A glutamate on a helix of the Thermincola cell wall hydrolase/autolysin marked the site addressed by this nanobody, together with a nearby loop of acidic and hydrophobic residues. All structures and binding effects described here were computed rather than measured, and they may be mistaken.

Target sequence: MWVVGVIFLLSICRIGLNKYREYAWQEEMYHRGIKNKVIVIDPGHGGADPGAMVGSLKEADINLSLARELKKELEGTGAKAVLTREDKGPLVPEKKMSYVQWMENLRRRREFALEEKGHILISIHGNANNSKQASGGIVYYTQFNKNNMRLASNIQEQLNLYWGADNDMLEKGLSVIAWDKMPSVLVEAGFLTNPRDRKVLSSYAGRKKLARAIAVGIKQYCDGLPEQ

Starting nanobody: QVKLEESGGGSVQAGGSLRLSCAASGHTFSIFSMGWFRQVPGKEREGVARIYIEINNPWYADSVRDRFTISQDNAKNTVYLQMNSLKLEDTAIYYCTLKSKVSASSDELYRVWGQGTQVTVSS

Computed backbone of the complex, before any changes:
Amino acid sequence: MWVVGVIFLLSICRIGLNKYREYAWQEEMYHRGIKNKVIVIDPGHGGADPGAMVGSLKEADINLSLARELKKELEGTGAKAVLTREDKGPLVPEKKMSYVQWMENLRRRREFALEEKGHILISIHGNANNSKQASGGIVYYTQFNKNNMRLASNIQEQLNLYWGADNDMLEKGLSVIAWDKMPSVLVEAGFLTNPRDRKVLSSYAGRKKLARAIAVGIKQYCDGLPEQ
Amino acid sequence: QVKLEESGGGSVQAGGSLRLSCAASGHTFSIFSMGWFRQVPGKEREGVARIYIEINNPWYADSVRDRFTISQDNAKNTVYLQMNSLKLEDTAIYYCTLKSKVSASSDELYRVWGQGTQVTVSS
Repeated sequence: MWVVGVIFLLSICRIGLNKYREYAWQEEMYHRGIKNKVIVIDPGHGGADPGAMVGSLKEADINLSLARELKKELEGTGAKAVLTREDKGPLVPEKKMSYVQWMENLRRRREFALEEKGHILISIHGNANNSKQASGGIVYYTQFNKNNMRLASNIQEQLNLYWGADNDMLEKGLSVIAWDKMPSVLVEAGFLTNPRDRKVLSSYAGRKKLARAIAVGIKQYCDGLPEQ
Repeated sequence: QVKLEESGGGSVQAGGSLRLSCAASGHTFSIFSMGWFRQVPGKEREGVARIYIEINNPWYADSVRDRFTISQDNAKNTVYLQMNSLKLEDTAIYYCTLKSKVSASSDELYRVWGQGTQVTVSS
């Protein structure tokens, strides 16, 4: 009788604590202000997947370098920022390049964001086009989270200011952002196939300023959230 | 074809206010955004304010933040730019613009420009 009653009460307390933790996480996610937000930055590709290539220049390496600068800029705002990968390697150990391994790496990016109690997911990529004239940043979003368009629009405006461009954010069902657990976008920061964009993406000074533009967009999104 | 009808420009003393209007007429599948650019002769057009229609989300250039307000009246396909605390540097030609979907099922957008409206701020 007493032992069963104690186990039952502990189970109820555990359920209540888990519901409170979920509520608190949701409240912070949609509460105004960037301070104390956990922003998960996902440098796209890595390991055996270089992404787009121009000569020896790998998108995966640019993505990591830009993500590191974005982390620094966001921490300057009072946010916590964490990267899904901290090095050139893949998120899960590679045996060889395969579809299964590629899918595990994509799944791991979102799992990491949940494990870190992320409030926002930003996937960082570099774009490519057959046309060398295609240029500037483009933010992709999905309709899975009601805040995705607002997040995307704030970042897109800052990318356009930085590049002197007039690109539009685009709806696209990209796997890493196709979920509802937190506001999530994929940033194609510039075109590796465009000589001007490539020069900026390949330089420390260029990546730093581009990261600042993205961080301003994220901050503007957070500042537009409702006060509770 | 979609046309933009602009009104509300003119001359005002520094510190004054003006309200610009821009009405979209003609057939469009879905207006994605509407807003204003401005241009000082000899310089490139610069964005002033924009509103993403579906989400009612405004954006402002830093130079006009807290002085200008963009709003929409979807029943009239019209946006308004309330310009308060006008400065000499706000003198420019203001061009209304929109972006709209090419078709109901397309995510491709096209842009339309208005003819421009002179705003002159004097001391």

Numbering runs sequentially along each chain, not by an antibody scheme, and every residue numbered above 123 belongs to the target. At the start, the binder's CDR2 lay against the helix bearing that glutamate, E157, while CDR1 and CDR3 met the loop around D166, D168 and M169. Each candidate was built from and compared with the baseline, the best design so far.

In the computational screen, K99->P was predicted to weaken binding greatly. This CDR3 lysine had formed salt bridges with the target's D166 and D168 and a hydrogen bond to the D166 backbone. Proline has no charge and restricts the backbone, either of which might explain why the candidate could not be placed reliably.

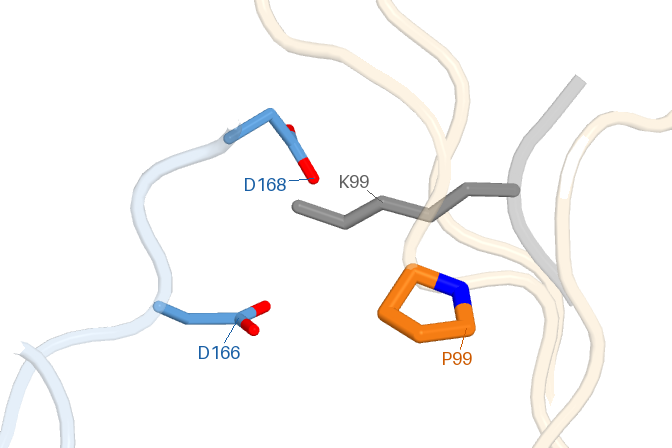
K99->P is overlaid on the earlier pose near D166 and D168, with the old side chain gray, the new one orange and target residues blue. Throughout, dashed lines are the polar contacts of just the one model drawn; the description keeps to bonds found in a majority of the models.

In the D107->N variant, predicted recognition of the target was better. The CDR3 aspartate had only grazed L170 and E171, whereas asparagine hydrogen-bonded to the E171 backbone. An amide can donate a hydrogen bond, and shedding a negative charge probably also suited this acidic loop. The candidate became the baseline.

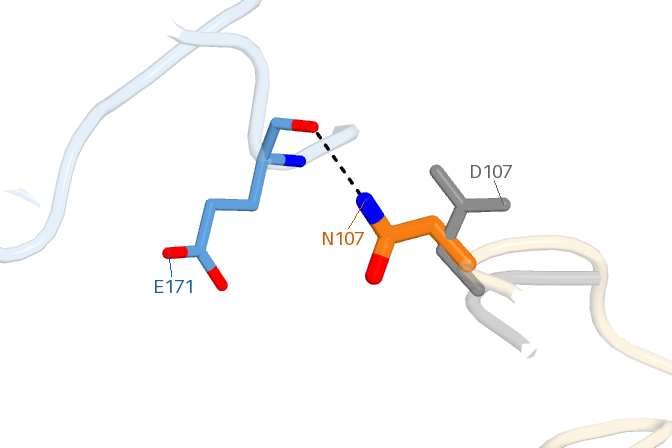
D107->N is shown beside the target's E171.

The modelled grip of the Y52->H variant loosened sharply. In CDR2, tyrosine had rested against S153, E157 and M169 and hydrogen-bonded to E157, spanning helix and loop. Histidine, which gave no dependable pose, may have been too short to do both jobs.

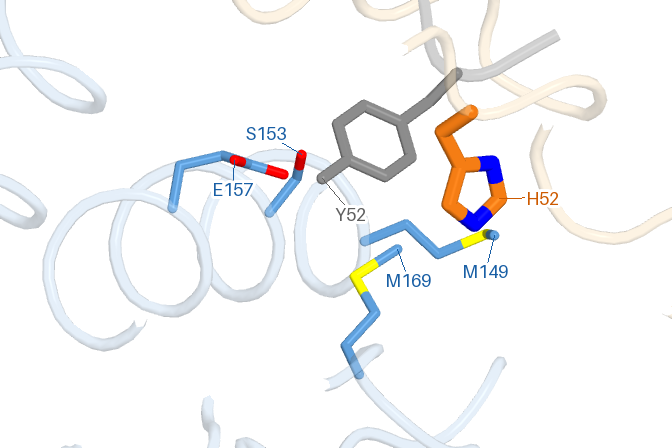
Y52->H is shown among the target's M149, S153, E157 and M169.

Tighter binding was computed for L109->F. The CDR3 leucine had touched D168; phenylalanine reached L170 as well, and the binder's N107 also settled against L170. The broad ring probably covered this stretch of loop more fully, and the edit was kept.

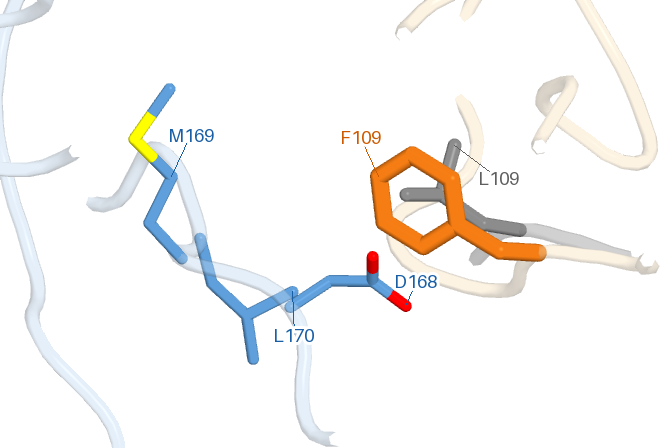
L109->F appears with the target's D168, M169 and L170.

The binder with S33->R, R50->Q and S100->R was a stronger predicted hit than the baseline. In CDR1, S33 had made no lasting contact, but arginine formed salt bridges with E157, D166 and D168 and hydrogen bonds to the backbones of D166 and N167. In CDR2, position 50 exchanged its salt bridge to E157 for a hydrogen bond, while CDR3 position 100 had no steady partner before or after. R33 seemed the likeliest contributor, but no edit was tested alone. All three were carried forward.

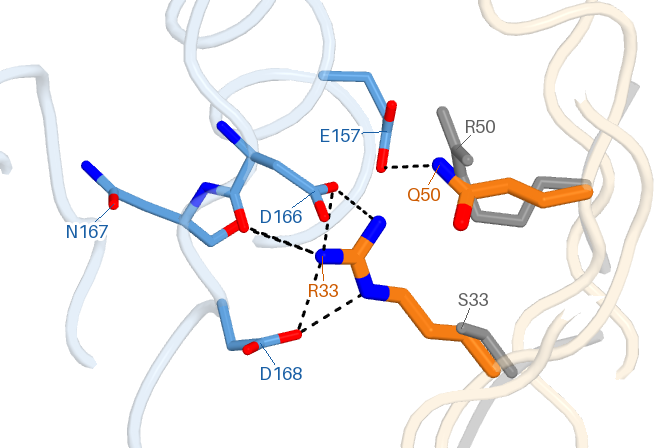
S33->R and R50->Q are drawn with the target's E157, D166, N167 and D168.

The screen predicted that F109->I would weaken binding substantially. Isoleucine kept the contact with D168 but lost L170, and the binder's Q50 lost its hydrogen bond to E157. A smaller side chain that branches near the backbone apparently could not stand in for the flat ring.

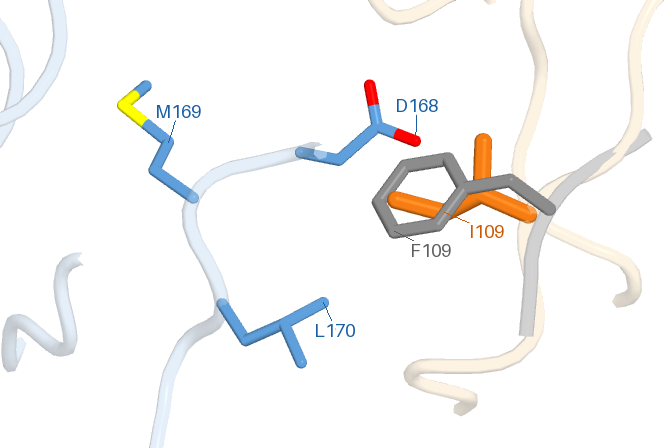
F109->I is shown against the target's D168, M169 and L170.

In the Y52->T variant, computed recognition was far poorer, and no trustworthy pose emerged. Threonine retains a hydroxyl, but it presumably lacked the reach to bond with E157 and the surface to cover S153 and M169.

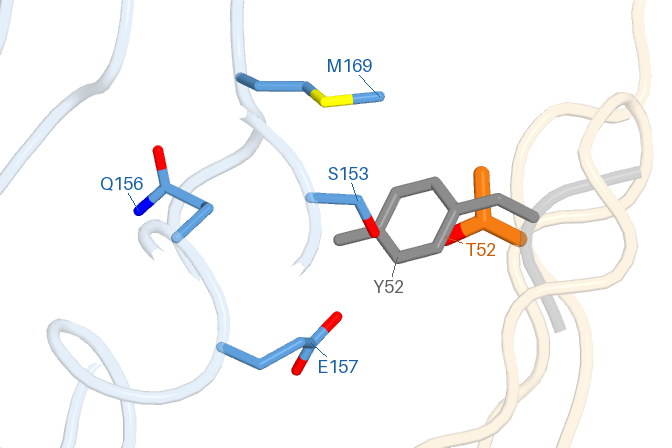
Y52->T appears among the target's S153, Q156, E157 and M169.

The predicted grip of the W59->H variant tightened. The CDR2 tryptophan had leaned on E157 in the baseline, whereas histidine lay against S153, N154 and E157. The smaller, more polar ring may have fitted this polar helix face better. Although the binder's K99 lost its salt bridge to D166, this candidate became the baseline.

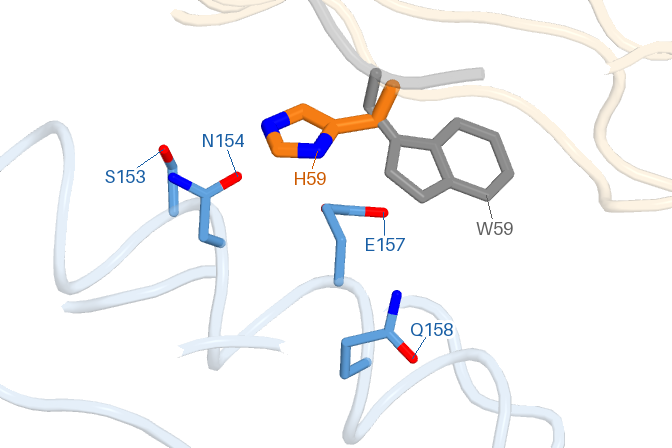
W59->H is drawn beside the target's S153, N154, E157 and Q158.

Much weaker binding was computed for H59->E. Histidine's contacts along the helix gave way to an uncertain placement of the binder, plausibly because the new carboxylate repelled E157. Histidine stayed.

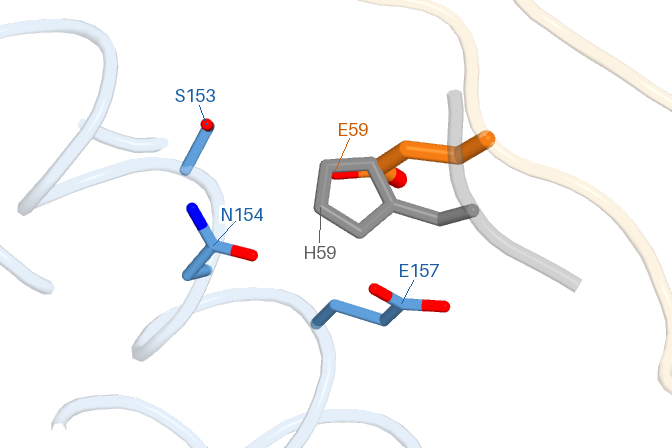
H59->E is shown with the target's S153, N154 and E157.

With E54->D, the binder was predicted to be a hit comparable to the baseline. The CDR2 glutamate had touched M149, and the shorter aspartate held no steady contact, which suggested that this interaction contributed little. The baseline kept E54.

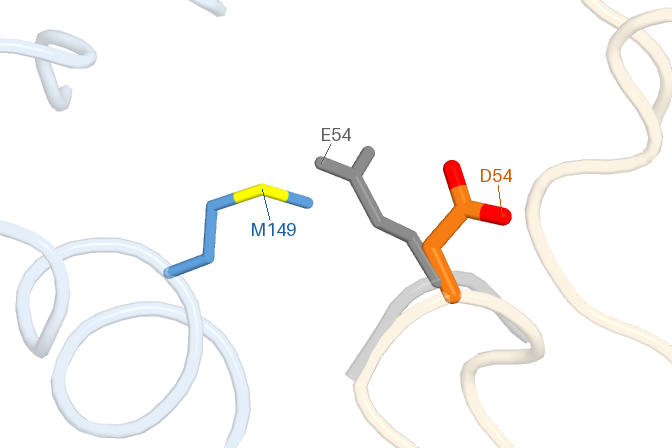
E54->D appears beside the target's M149.

In the screen, F109->Y was predicted to weaken binding. In this baseline phenylalanine contacted only D168, while tyrosine added L170 and a hydrogen bond to the M169 backbone. These extra contacts did not explain the decline, though stripping water from the hydroxyl may have carried a cost.

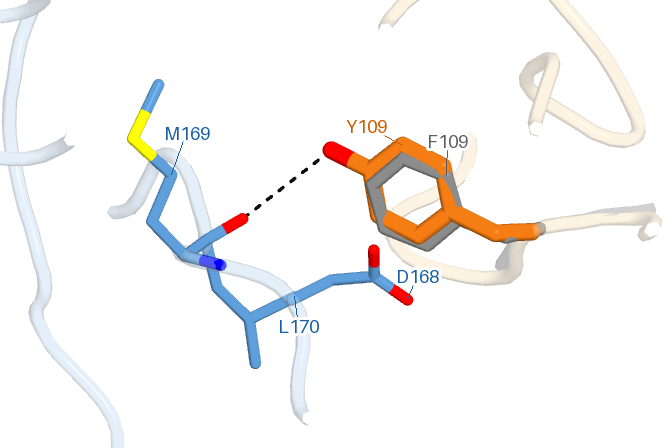
F109->Y is drawn with the target's D168, M169 and L170.

In the variant combining N57->F, E108->Q and F109->L, predicted recognition was much poorer. At CDR2 position 57, phenylalanine still lay against R150 but lacked asparagine's hydrogen bonds to R150 and S153. Position 108 had no stable contact either way, and L109 still touched D168. Elsewhere, R33 lost its E157 salt bridge and its bond to the D166 backbone, and N107 slipped off L170. The lost polar contacts probably mattered, but no single edit could be blamed.

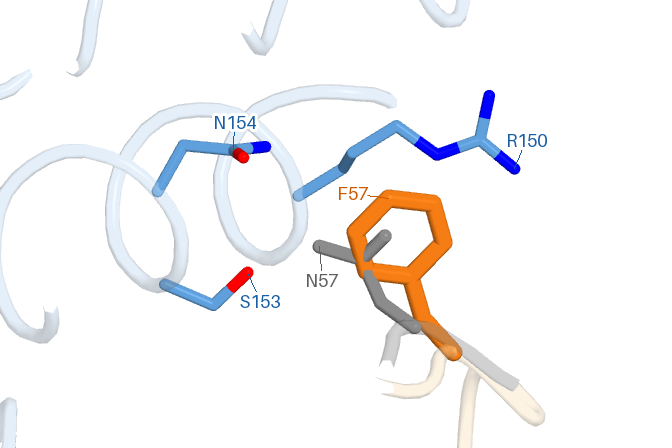
N57->F is shown near the target's R150, S153 and N154.

With R33->S, H59->W and F109->L together, the modelled grip loosened greatly, leaving no reliable pose. These reversions removed the arginine that linked E157, D166 and D168, the histidine on the helix and the ring against D168. Because Q50 remained, neither position 33 nor 50 offered E157 a positive charge, which may have deepened the loss.

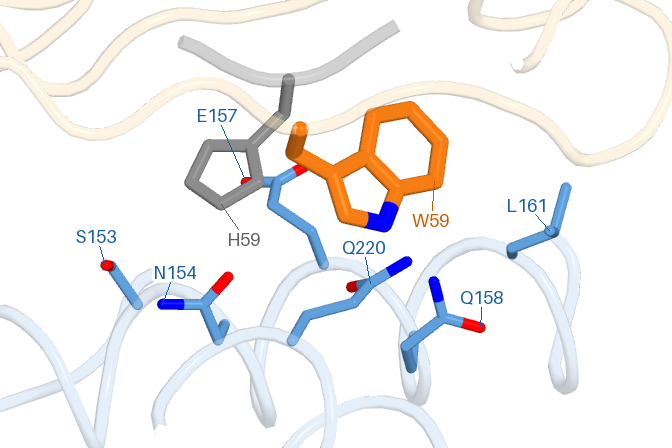
H59->W appears with the target's S153, N154, E157, Q158, L161 and Q220.

Weaker binding was computed for I55->N. The CDR2 isoleucine had nestled against M149 and R150, with a backbone hydrogen bond to R150. Asparagine merely brushed those residues, S153 and E227. Methionine and the hydrocarbon stem of arginine probably made better partners for a nonpolar side chain.

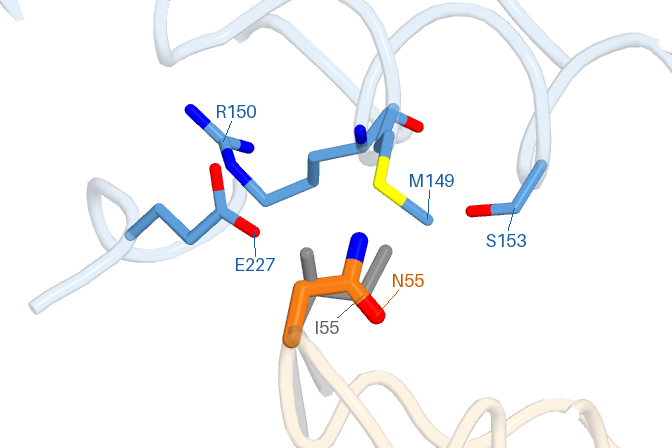
I55->N is drawn among the target's M149, R150, S153 and E227.

The binder with N107->Y was a weaker predicted hit than the baseline. Tyrosine kept L170 and reached K172 but gave up the hydrogen bond to the E171 backbone. R33 regained its bond to the N167 backbone and K99 its salt bridge to D166, yet these apparently did not make up for losing the small amide's fit.

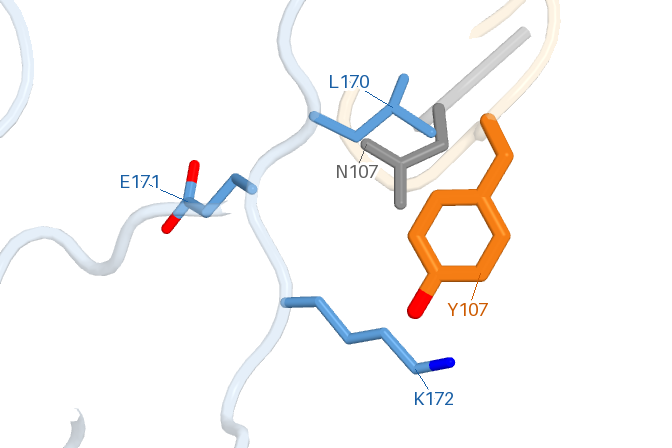
N107->Y is shown beside the target's L170, E171 and K172.

The screen predicted that Y52->V, N56->L and R111->L together would weaken binding severely, and the candidate found no convincing pose. The edits removed the tyrosine spanning helix and loop, a CDR2 asparagine that only skimmed R150, and a CDR3 arginine paired with D166. Earlier candidates made the loss of Y52 a likely cause, although the effects were not separated.

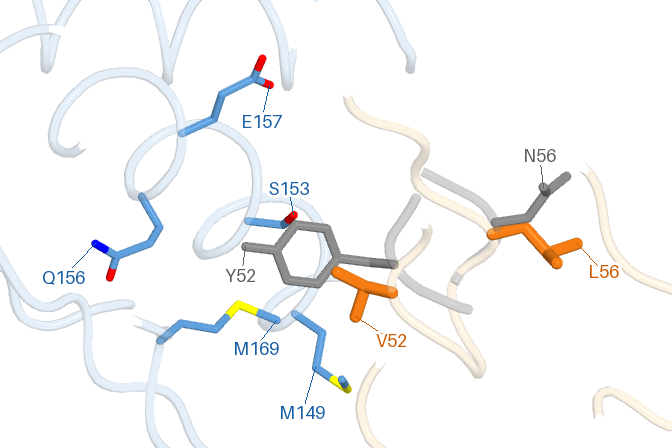
Y52->V and N56->L appear with the target's M149, S153, Q156, E157 and M169.

In the F109->R variant, computed recognition was far poorer. Arginine touched D168 and hydrogen-bonded to the M169 backbone but formed no salt bridge. The binder's K99 stopped packing against D168, while its F32 began to. The contacts did not readily explain so large a loss; another positive charge may have competed with R33 and K99 around D168.

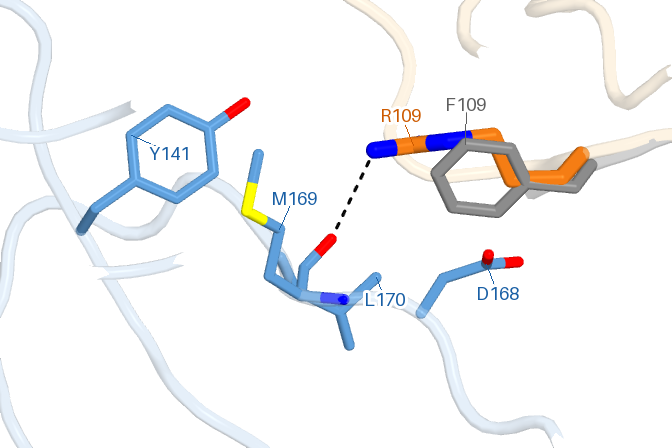
F109->R is drawn with the target's Y141, D168, M169 and L170.

The best design overall was the baseline established by W59->H, which also carried S33->R, R50->Q, S100->R, D107->N and L109->F. It was predicted to bind far better than the starting nanobody, and its interface was modelled with confidence.

Final nanobody: QVKLEESGGGSVQAGGSLRLSCAASGHTFSIFRMGWFRQVPGKEREGVAQIYIEINNPHYADSVRDRFTISQDNAKNTVYLQMNSLKLEDTAIYYCTLKRKVSASSNEFYRVWGQGTQVTVSS

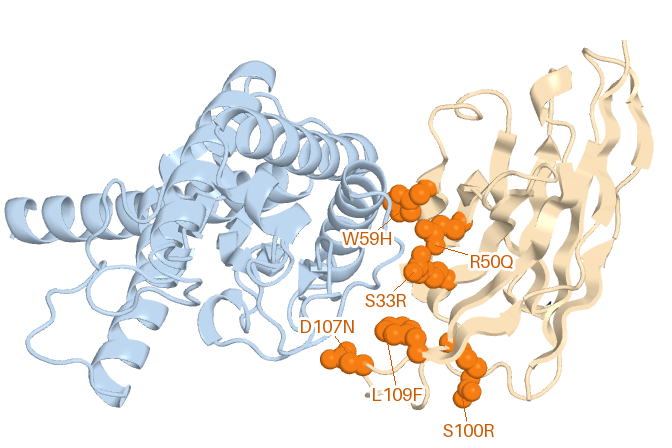
The final complex shows the target in pale blue and the binder in pale orange, with side chains that differ from the start as orange spheres.

For the target's acidic cluster of E157, D166 and D168, the predictions favored a binder with positive side chains at 33, 99 and 111 and a hydrogen-bonding partner at 50, though only K99 was tested alone. Along the helix, they favored tyrosine at 52, a nonpolar residue at 55 and a compact polar ring at 59. Asparagine at 57 supplied further hydrogen bonds, while position 54 tolerated shortening. Against the loop from D168 to E171, they preferred a small neutral amide at 107 and phenylalanine at 109.

The predictions argued against acidic residues at 59 or 107, proline at 99, smaller side chains at 52 and a bulky ring at 107. At 109, aliphatic, hydroxyl-bearing and charged alternatives all fared worse, even those that added contacts, so the fit of a side chain appeared to matter more than how many residues it touched.